# Variants of an antibody Fv modelled against a YtzH-like protein

The starting design was an antibody Fv that sat on a largely helical face of a YtzH-like protein from Gracilibacillus. All structures and binding outcomes described here were computed, not measured.

Target sequence: MVLNVQNQLDLLYDLLSLHAEECCGSHSECEQIKRLIHSIQQKPDMEGSQLVSHLDQIYQYGETGGLATNIDQHIQNHQGDIQQWLHVIKDSNH

Starting design: VH: EVQLVQSGAEVKKPGSSVKVSCKASGYTISSRPLSWVRQAPGQGLEWMGVIDLKRDRINYAQKFQGRVTITADESTSTAYMELSSLRSEDTAVYYCARGGPRFSLYLDYWGQGTLVTVSS VL: NFMLTQPHSVSESPGKTVTISCTRSSGSIISMFVQWYQQRPGSAPTTVIYEDNRRASGVPDRFSGSIDSSSNSASLTISGLKTEDEADYYCQSSDDDRRAYVFGGGTKLTVL

Here is the predicted structure of the unmutated complex.
Amino acid sequence: MVLNVQNQLDLLYDLLSLHAEECCGSHSECEQIKRLIHSIQQKPDMEGSQLVSHLDQIYQYGETGGLATNIDQHIQNHQGDIQQWLHVIKDSNH
Amino acid sequence: EVQLVQSGAEVKKPGSSVKVSCKASGYTISSRPLSWVRQAPGQGLEWMGVIDLKRDRINYAQKFQGRVTITADESTSTAYMELSSLRSEDTAVYYCARGGPRFSLYLDYWGQGTLVTVSS
Amino acid sequence: NFMLTQPHSVSESPGKTVTISCTRSSGSIISMFVQWYQQRPGSAPTTVIYEDNRRASGVPDRFSGSIDSSSNSASLTISGLKTEDEADYYCQSSDDDRRAYVFGGGTKLTVL
């Protein structure tokens, strides 16, 4: 089956953008980020993309955030990383 | 309180179109996505499409692509679903349903349903 | 582009526990959140469980949701069954590749 990863990248971008723009988020959003990355990692469409080298970090961000006692602090602590990931995702979108 | 109130039952002939309305109250209609789901007699739920006014996005189920048009009017807090080229198998109860906050993909409030009967 | 398969019907006595399964045909059940809706005869559906295991407002804690990746399924469990639990139950997930909602076929719960 040929799958369109662009929709997954758009959702990932939207979720990370919410975290970058707002001081708060939810455990469910972090869990969804984790699950999106897991699904994206199963697809060959990403081969050769600069985003590939960041996928493990974004996965860990989602996983740790989904279990965080203080989700808002988790998000605030990763603002620099989130900005970098947003740039890489935008550069990867076609 | 959040409410979704739909237009009344309709009887239509094959080949015609139907336009069902869904009036939202208790929240700003543009703040959440709104889906349309139908249920044929004795059958399960079938998603038709969603409108997200905040993000200027509309997605239709592939089965209905080309026959369904979903719109909304913020000034009247009312969404609409129009289904064209009706057939007898389009006889169903049509529901509007509000999506969850942010980018959540669940439905949290449902309209009462609108029975559309396509006479054969 | 997947289906969610539920048993057509389940039944159990008041006070007992029932589990309704929801099996995903392709791709992983954990890819997207699973929701559960309750529909009483003649009524619109209402949300019971969202995001795999979270109860909607007003839903008693005897309702719970779970995911089992090894069987590629979600489950709705209702303990301490009451006659008012008699309804149709639908699971739902999403296909993020197509931005589409997918419903299971529905399960009629009878409380004997």

Numbering is sequential along each chain and follows no antibody scheme. Binder residues are marked heavy or light; unmarked residues belong to the target.

The heavy chain covered an acidic and hydrophobic patch. Heavy Arg57 formed a salt bridge with Asp14, heavy Arg102 paired with Glu22 and Glu29, and heavy Phe103 rested on Asp14, Leu15 and Leu18. Light Phe33 lay against Ser28, Glu31 and Arg35, light Asp52 paired with Arg35, and CDR-L3 reached Asn7, Gln8 and Asp10. This design was the first running best, and edits were carried forward only where stated.

## Variant 1

The predicted effect of light D52Q + D96P + D97M on binding was severely detrimental. Light Asp52 had paired with Arg35, light Asp96 had hydrogen-bonded to Gln8, and light Asp97 had grazed Asn7 and Gln8. The variant could not be placed reliably. Lost polar contacts may explain this, but no edit was isolated.

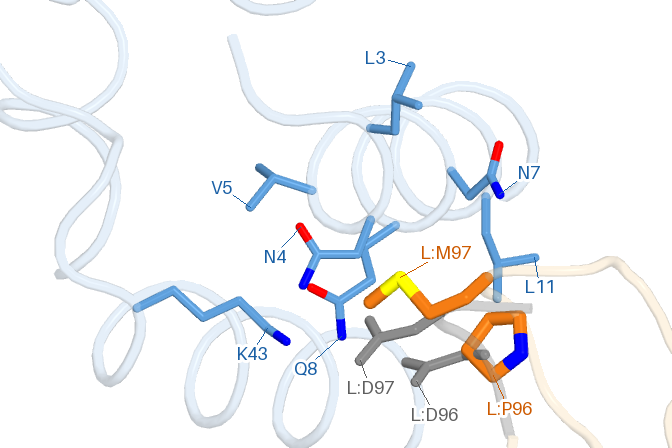
Light D97M and D96P near target Asn7, Gln8 and Lys43, with old side chains gray, new ones orange and target residues blue. In every panel, a dashed line is a polar contact in that particular model; the description keeps to bonds found in a majority of the models.

## Variant 2

With heavy F103P + heavy S104R + light D97L, predicted binding was greatly diminished. Heavy Phe103 had covered Leu15 and Leu18, whereas heavy Ser104 had no stable contact. No dependable pose emerged; proline may have removed packing surface and distorted CDR-H3, though the other edits could have contributed.

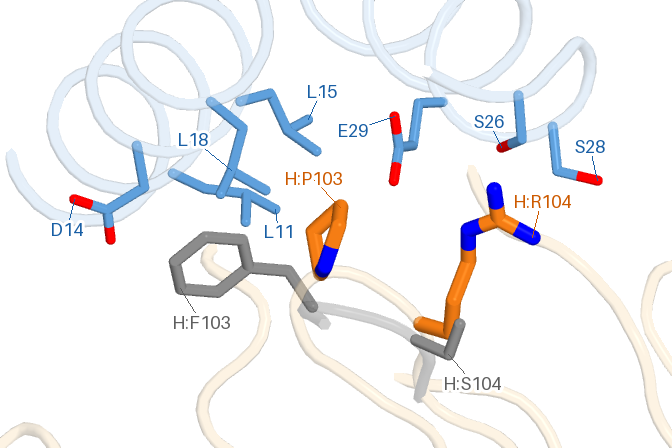
Heavy F103P and S104R, overlaid on the earlier pose, near target Leu15, Leu18 and Glu29.

## Variant 3

When heavy F103L was introduced, the complex was predicted to be tighter. Leucine kept the ring's contacts with Asp14, Leu15 and Leu18. Heavy Arg55 now rested on Asp14 and heavy Arg57 gained a salt bridge to Asp10, so the smaller side chain may have let CDR-H2 settle closer. This became the running best.

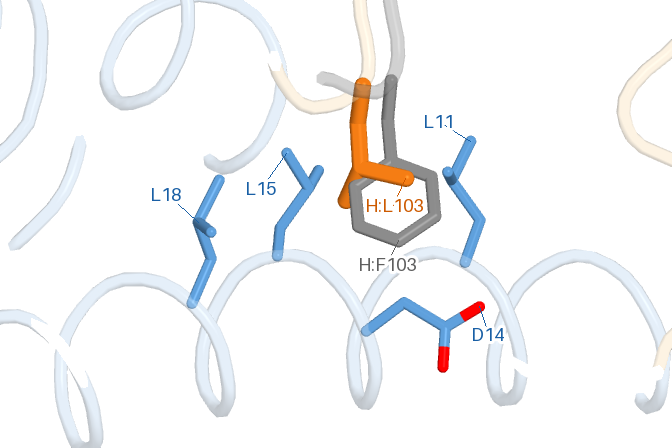
Heavy F103L beside target Leu11, Asp14, Leu15 and Leu18.

## Variant 4

Light D52N was predicted to underperform the running best by a wide margin. The CDR-L2 aspartate had paired with Arg35, and the variant had no reliable pose. Asparagine is similar in size but neutral, which suggests that the charge was what mattered.

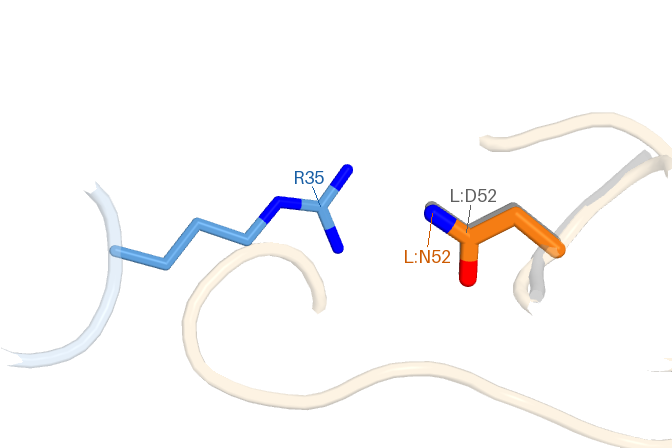
Light D52N, overlaid on the earlier pose, beside target Arg35.

## Variant 5

The computed effect of heavy K54N + heavy R102K + light R99I was strongly unfavorable. Heavy Arg102 had engaged Leu18, Glu22, Glu29 and the Cys24 backbone, light Arg99 had paired with Asp14, and heavy Lys54 had only brushed Glu22. New contacts could not be assigned. Lysine keeps arginine's charge but lacks its broad hydrogen-bonding group, one possible cause.

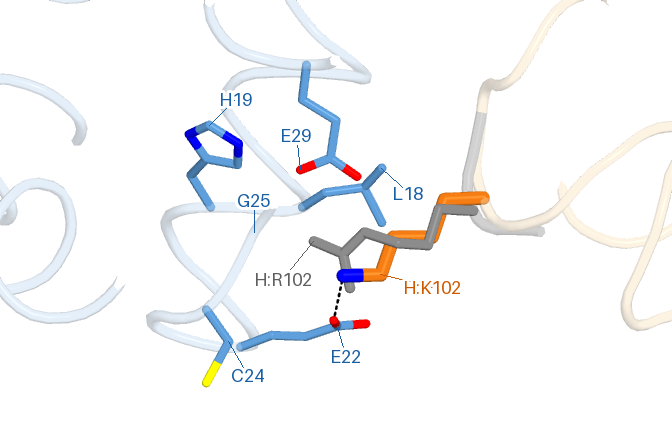
Heavy R102K near target Leu18, Glu22, Cys24 and Glu29.

## Variant 6

With light R54Y, modelled binding was essentially preserved. A hydrogen bond from CDR-L2 to Ser28 became a faint contact, while heavy Arg55 lost Asp14 and heavy Arg57 lost Asp10. These interactions therefore appeared dispensable here.

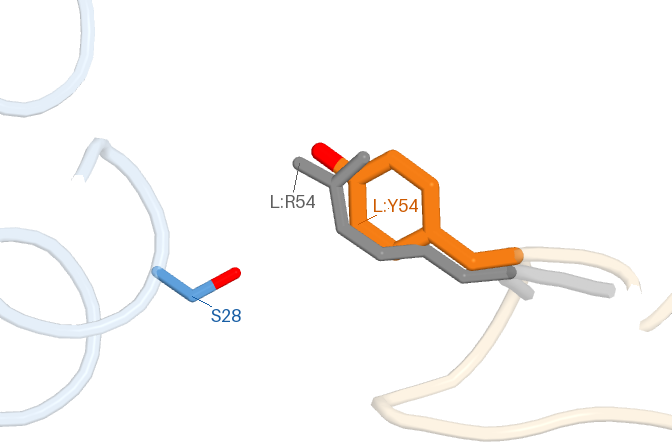
Light R54Y beside target Ser28.

## Variant 7

When heavy K54Y + heavy R102Y + light R99H were introduced, the predicted complex was far weaker. The edits removed the arginines that had paired with Glu22, Glu29 and Asp14, and no trustworthy pose remained. Aromatic rings probably suited this acidic surface poorly, although their separate effects were unresolved.

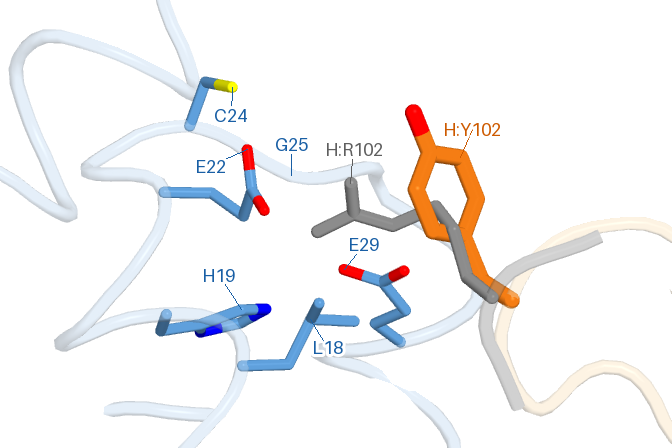
Heavy R102Y near target Leu18, Glu22, Cys24 and Glu29.

## Variant 8

Light D96T + D97L + R99G roughly matched the running best in predicted binding. Light Thr96 kept a hydrogen bond to Gln8, and light Leu97 traded a salt bridge with Lys43 for packing against Val5, Gln8 and Lys43. Light Gly99 gave up Leu11 and Asp14. Either the new packing offset the losses or these CDR-L3 charges contributed little.

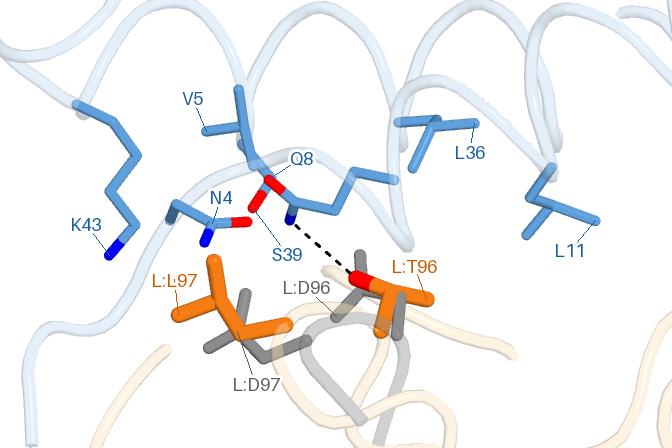
Light D97L and D96T near target Val5, Gln8, Leu36 and Lys43.

## Variant 9

The predicted effect of light I30T + S31Y + R98A on binding was favorable. In CDR-L1, light Tyr31 kept its backbone hydrogen bond to Gln32 and added packing against His38 and Ser39. The backbone of light Thr30 bonded to Arg35, which isoleucine had only grazed in the running best, while light position 98 stayed marginal. The ring's added coverage of the helix was a plausible but unisolated cause. All three edits were carried forward.

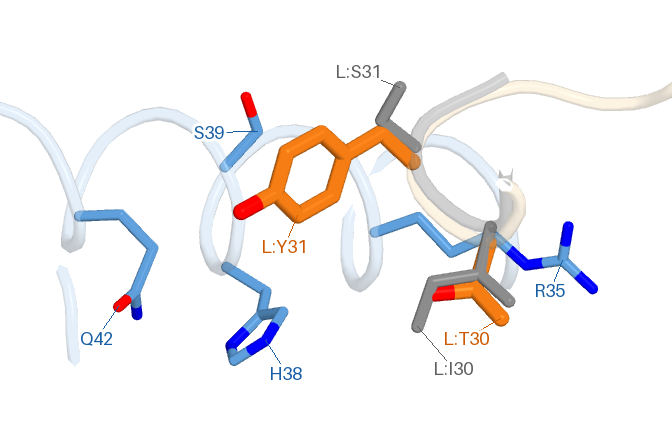
Light S31Y and I30T near target Arg35, His38 and Ser39.

## Variant 10

With light S94L, predicted binding was greatly enhanced. Serine had made no lasting contact, and leucine only brushed Leu11, too little to explain the gain. Elsewhere, heavy Arg57 gained packing against Asp14, light Asp96 against Leu36, and the light Phe33 backbone bonded to Gln32. Leucine may have braced CDR-L3 and neighboring loops. This became the running best.

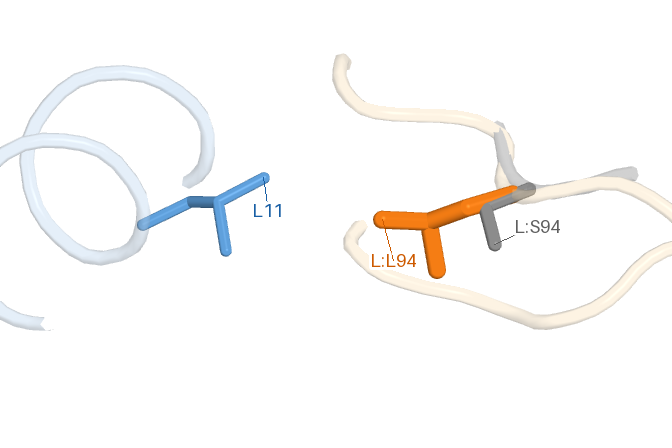
Light S94L beside target Leu11.

## Variant 11

When heavy R102Y + light Y31S + light D97L were introduced, the modelled complex was much weaker. Heavy Tyr102 lay against Glu29 but lost the salt bridge and the contacts with Leu18 and Cys24. Light Ser31 no longer covered His38 and Ser39. Light Leu97, resting on Gln8 and Lys43, had been tolerated in variant 8, making the other edits likelier causes.

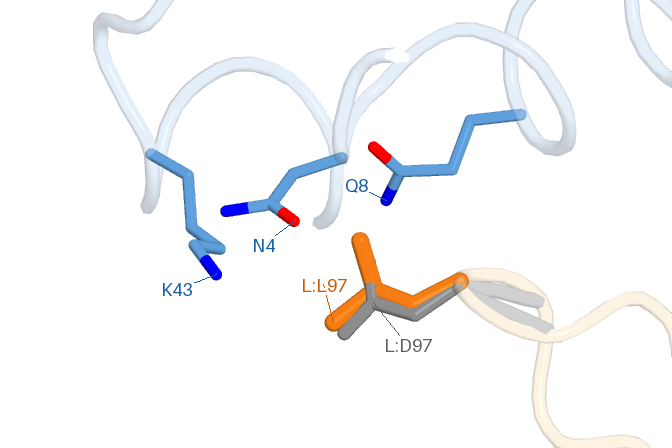
Light D97L near target Asn4, Gln8 and Lys43.

## Variant 12

Light F33Q fell short of the running best in predicted binding. Phenylalanine had spread across Ser28, Glu31, Gln32 and Arg35, whereas glutamine held only Gln32. Although these residues are polar, their carbon atoms apparently offered a good seat for a flat ring.

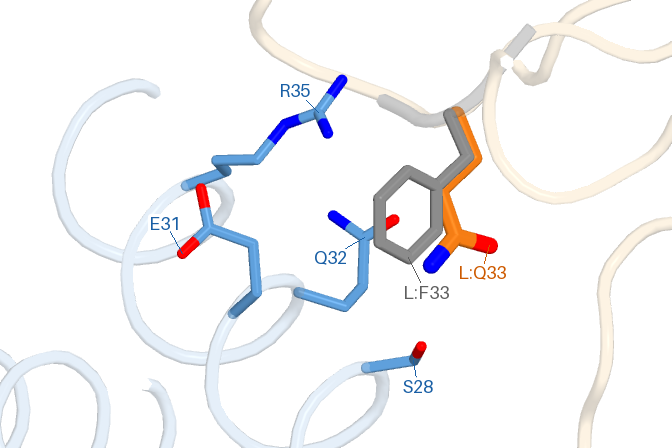
Light F33Q near target Ser28, Glu31, Gln32 and Arg35.

## Variant 13

The computed effect of heavy R57K + light D97S + light R99Y was about neutral. Heavy Lys57 kept the salt bridge to Asp14 but not Asp10, light Ser97 replaced the ion pair with Lys43 by a hydrogen bond, and light Tyr99 retained only Asn7. The CDR-L3 charges again appeared replaceable.

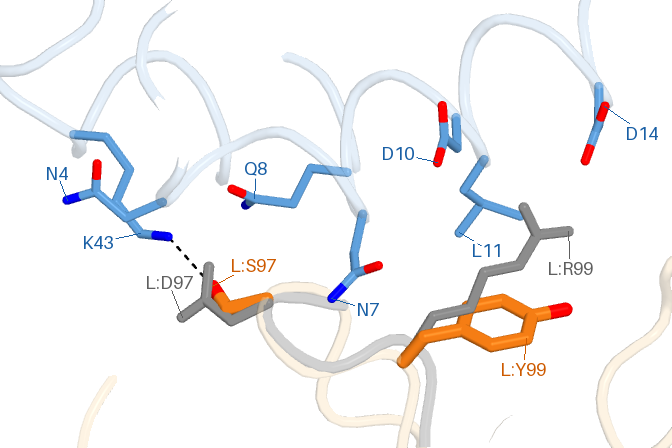
Light D97S and R99Y near target Asn7, Asp14 and Lys43.

## Variant 14

With light T30L, predicted binding was largely preserved. Both residues hydrogen-bonded to Arg35 through their backbone, which probably explains why the side chain mattered little.

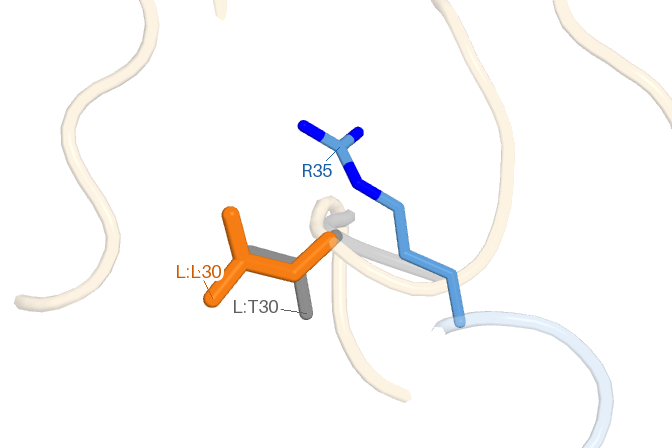
Light T30L beside target Arg35.

## Variant 15

When heavy R57K was introduced alone, predicted affinity was scarcely different. Lysine lost arginine's packing but paired with both Asp10 and Asp14, and light Arg99 gained a salt bridge to Asp10. A positive charge seemed sufficient at this CDR-H2 position.

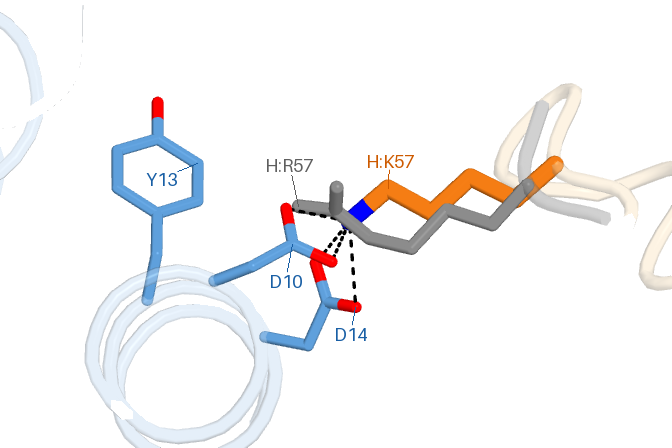
Heavy R57K near target Asp10, Tyr13 and Asp14.

## Variant 16

Heavy L107F + light Y31S + light A100S were predicted to underperform the running best. Light Ser31 kept the backbone bond to Gln32 but lost the packing against His38 and Ser39. The other positions had no persistent target contact before or after. This pointed to the missing tyrosine, although indirect effects on the loops remained possible.

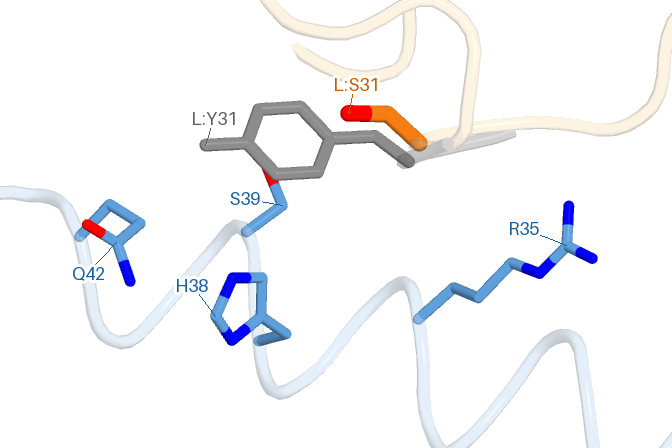
Light Y31S near target Arg35, His38 and Ser39.

## Variant 17

The predicted effect of light F33E on binding was detrimental. Glutamate lay against Gln32 alone, losing the backbone bond to it and the ring's contacts with Ser28, Glu31 and Arg35. Because neutral glutamine had also fared worse, lost packing was a likelier cause than added charge.

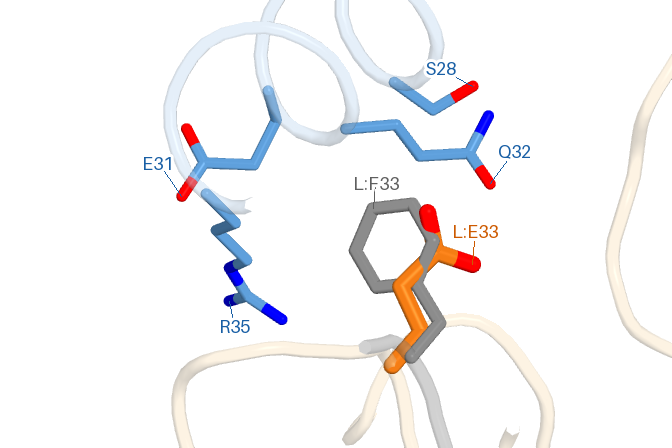
Light F33E near target Ser28, Glu31, Gln32 and Arg35.

## The overall best design

Variant 10 was the overall best, combining heavy F103L with light I30T + S31Y + S94L + R98A. Its interface was modelled with confidence, and its predicted binding was far better than that of the start.

Final design: VH: EVQLVQSGAEVKKPGSSVKVSCKASGYTISSRPLSWVRQAPGQGLEWMGVIDLKRDRINYAQKFQGRVTITADESTSTAYMELSSLRSEDTAVYYCARGGPRLSLYLDYWGQGTLVTVSS VL: NFMLTQPHSVSESPGKTVTISCTRSSGSITYMFVQWYQQRPGSAPTTVIYEDNRRASGVPDRFSGSIDSSSNSASLTISGLKTEDEADYYCQSLDDDARAYVFGGGTKLTVL

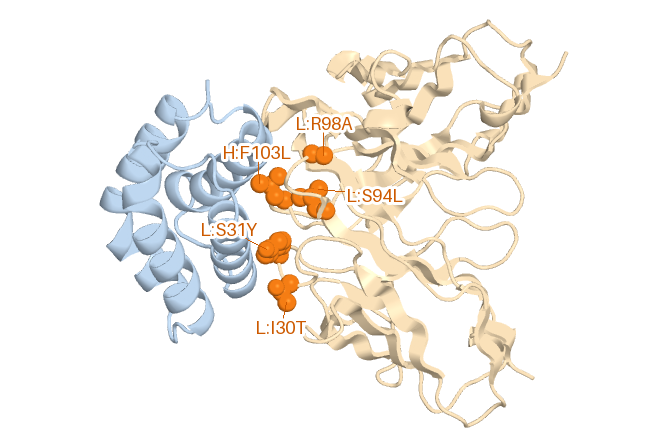
The whole final complex, with the target pale blue, the binder pale orange and side chains that differ from the start as orange spheres.

## What this target wants from a binder

On the heavy chain, the predictions favored positive charges around a hydrophobic center. Leucine at heavy 103 suited Leu15 and Leu18 better than phenylalanine. Arginine or lysine served at heavy 57, opposite Asp10 and Asp14. Arginine appeared preferable at heavy 102, facing Glu29 and the Cys24 backbone, although it was only replaced alongside other edits.

On the light chain, they favored aspartate at light 52 opposite Arg35, phenylalanine at light 33 across the helix from Ser28 to Arg35, and probably tyrosine at light 31 over His38 and Ser39. Leucine at light 94 was strongly favored despite little direct contact. Light positions 30, 54, 96, 97 and 99 accepted at least some substitutions.

The changes to avoid, on these predictions, were neutralizing light Asp52 and exchanging the CDR-L1 rings for smaller polar side chains. Replacing heavy Arg102 or placing proline at heavy 103 or light 96 also looked risky, though that evidence came only from combined edits.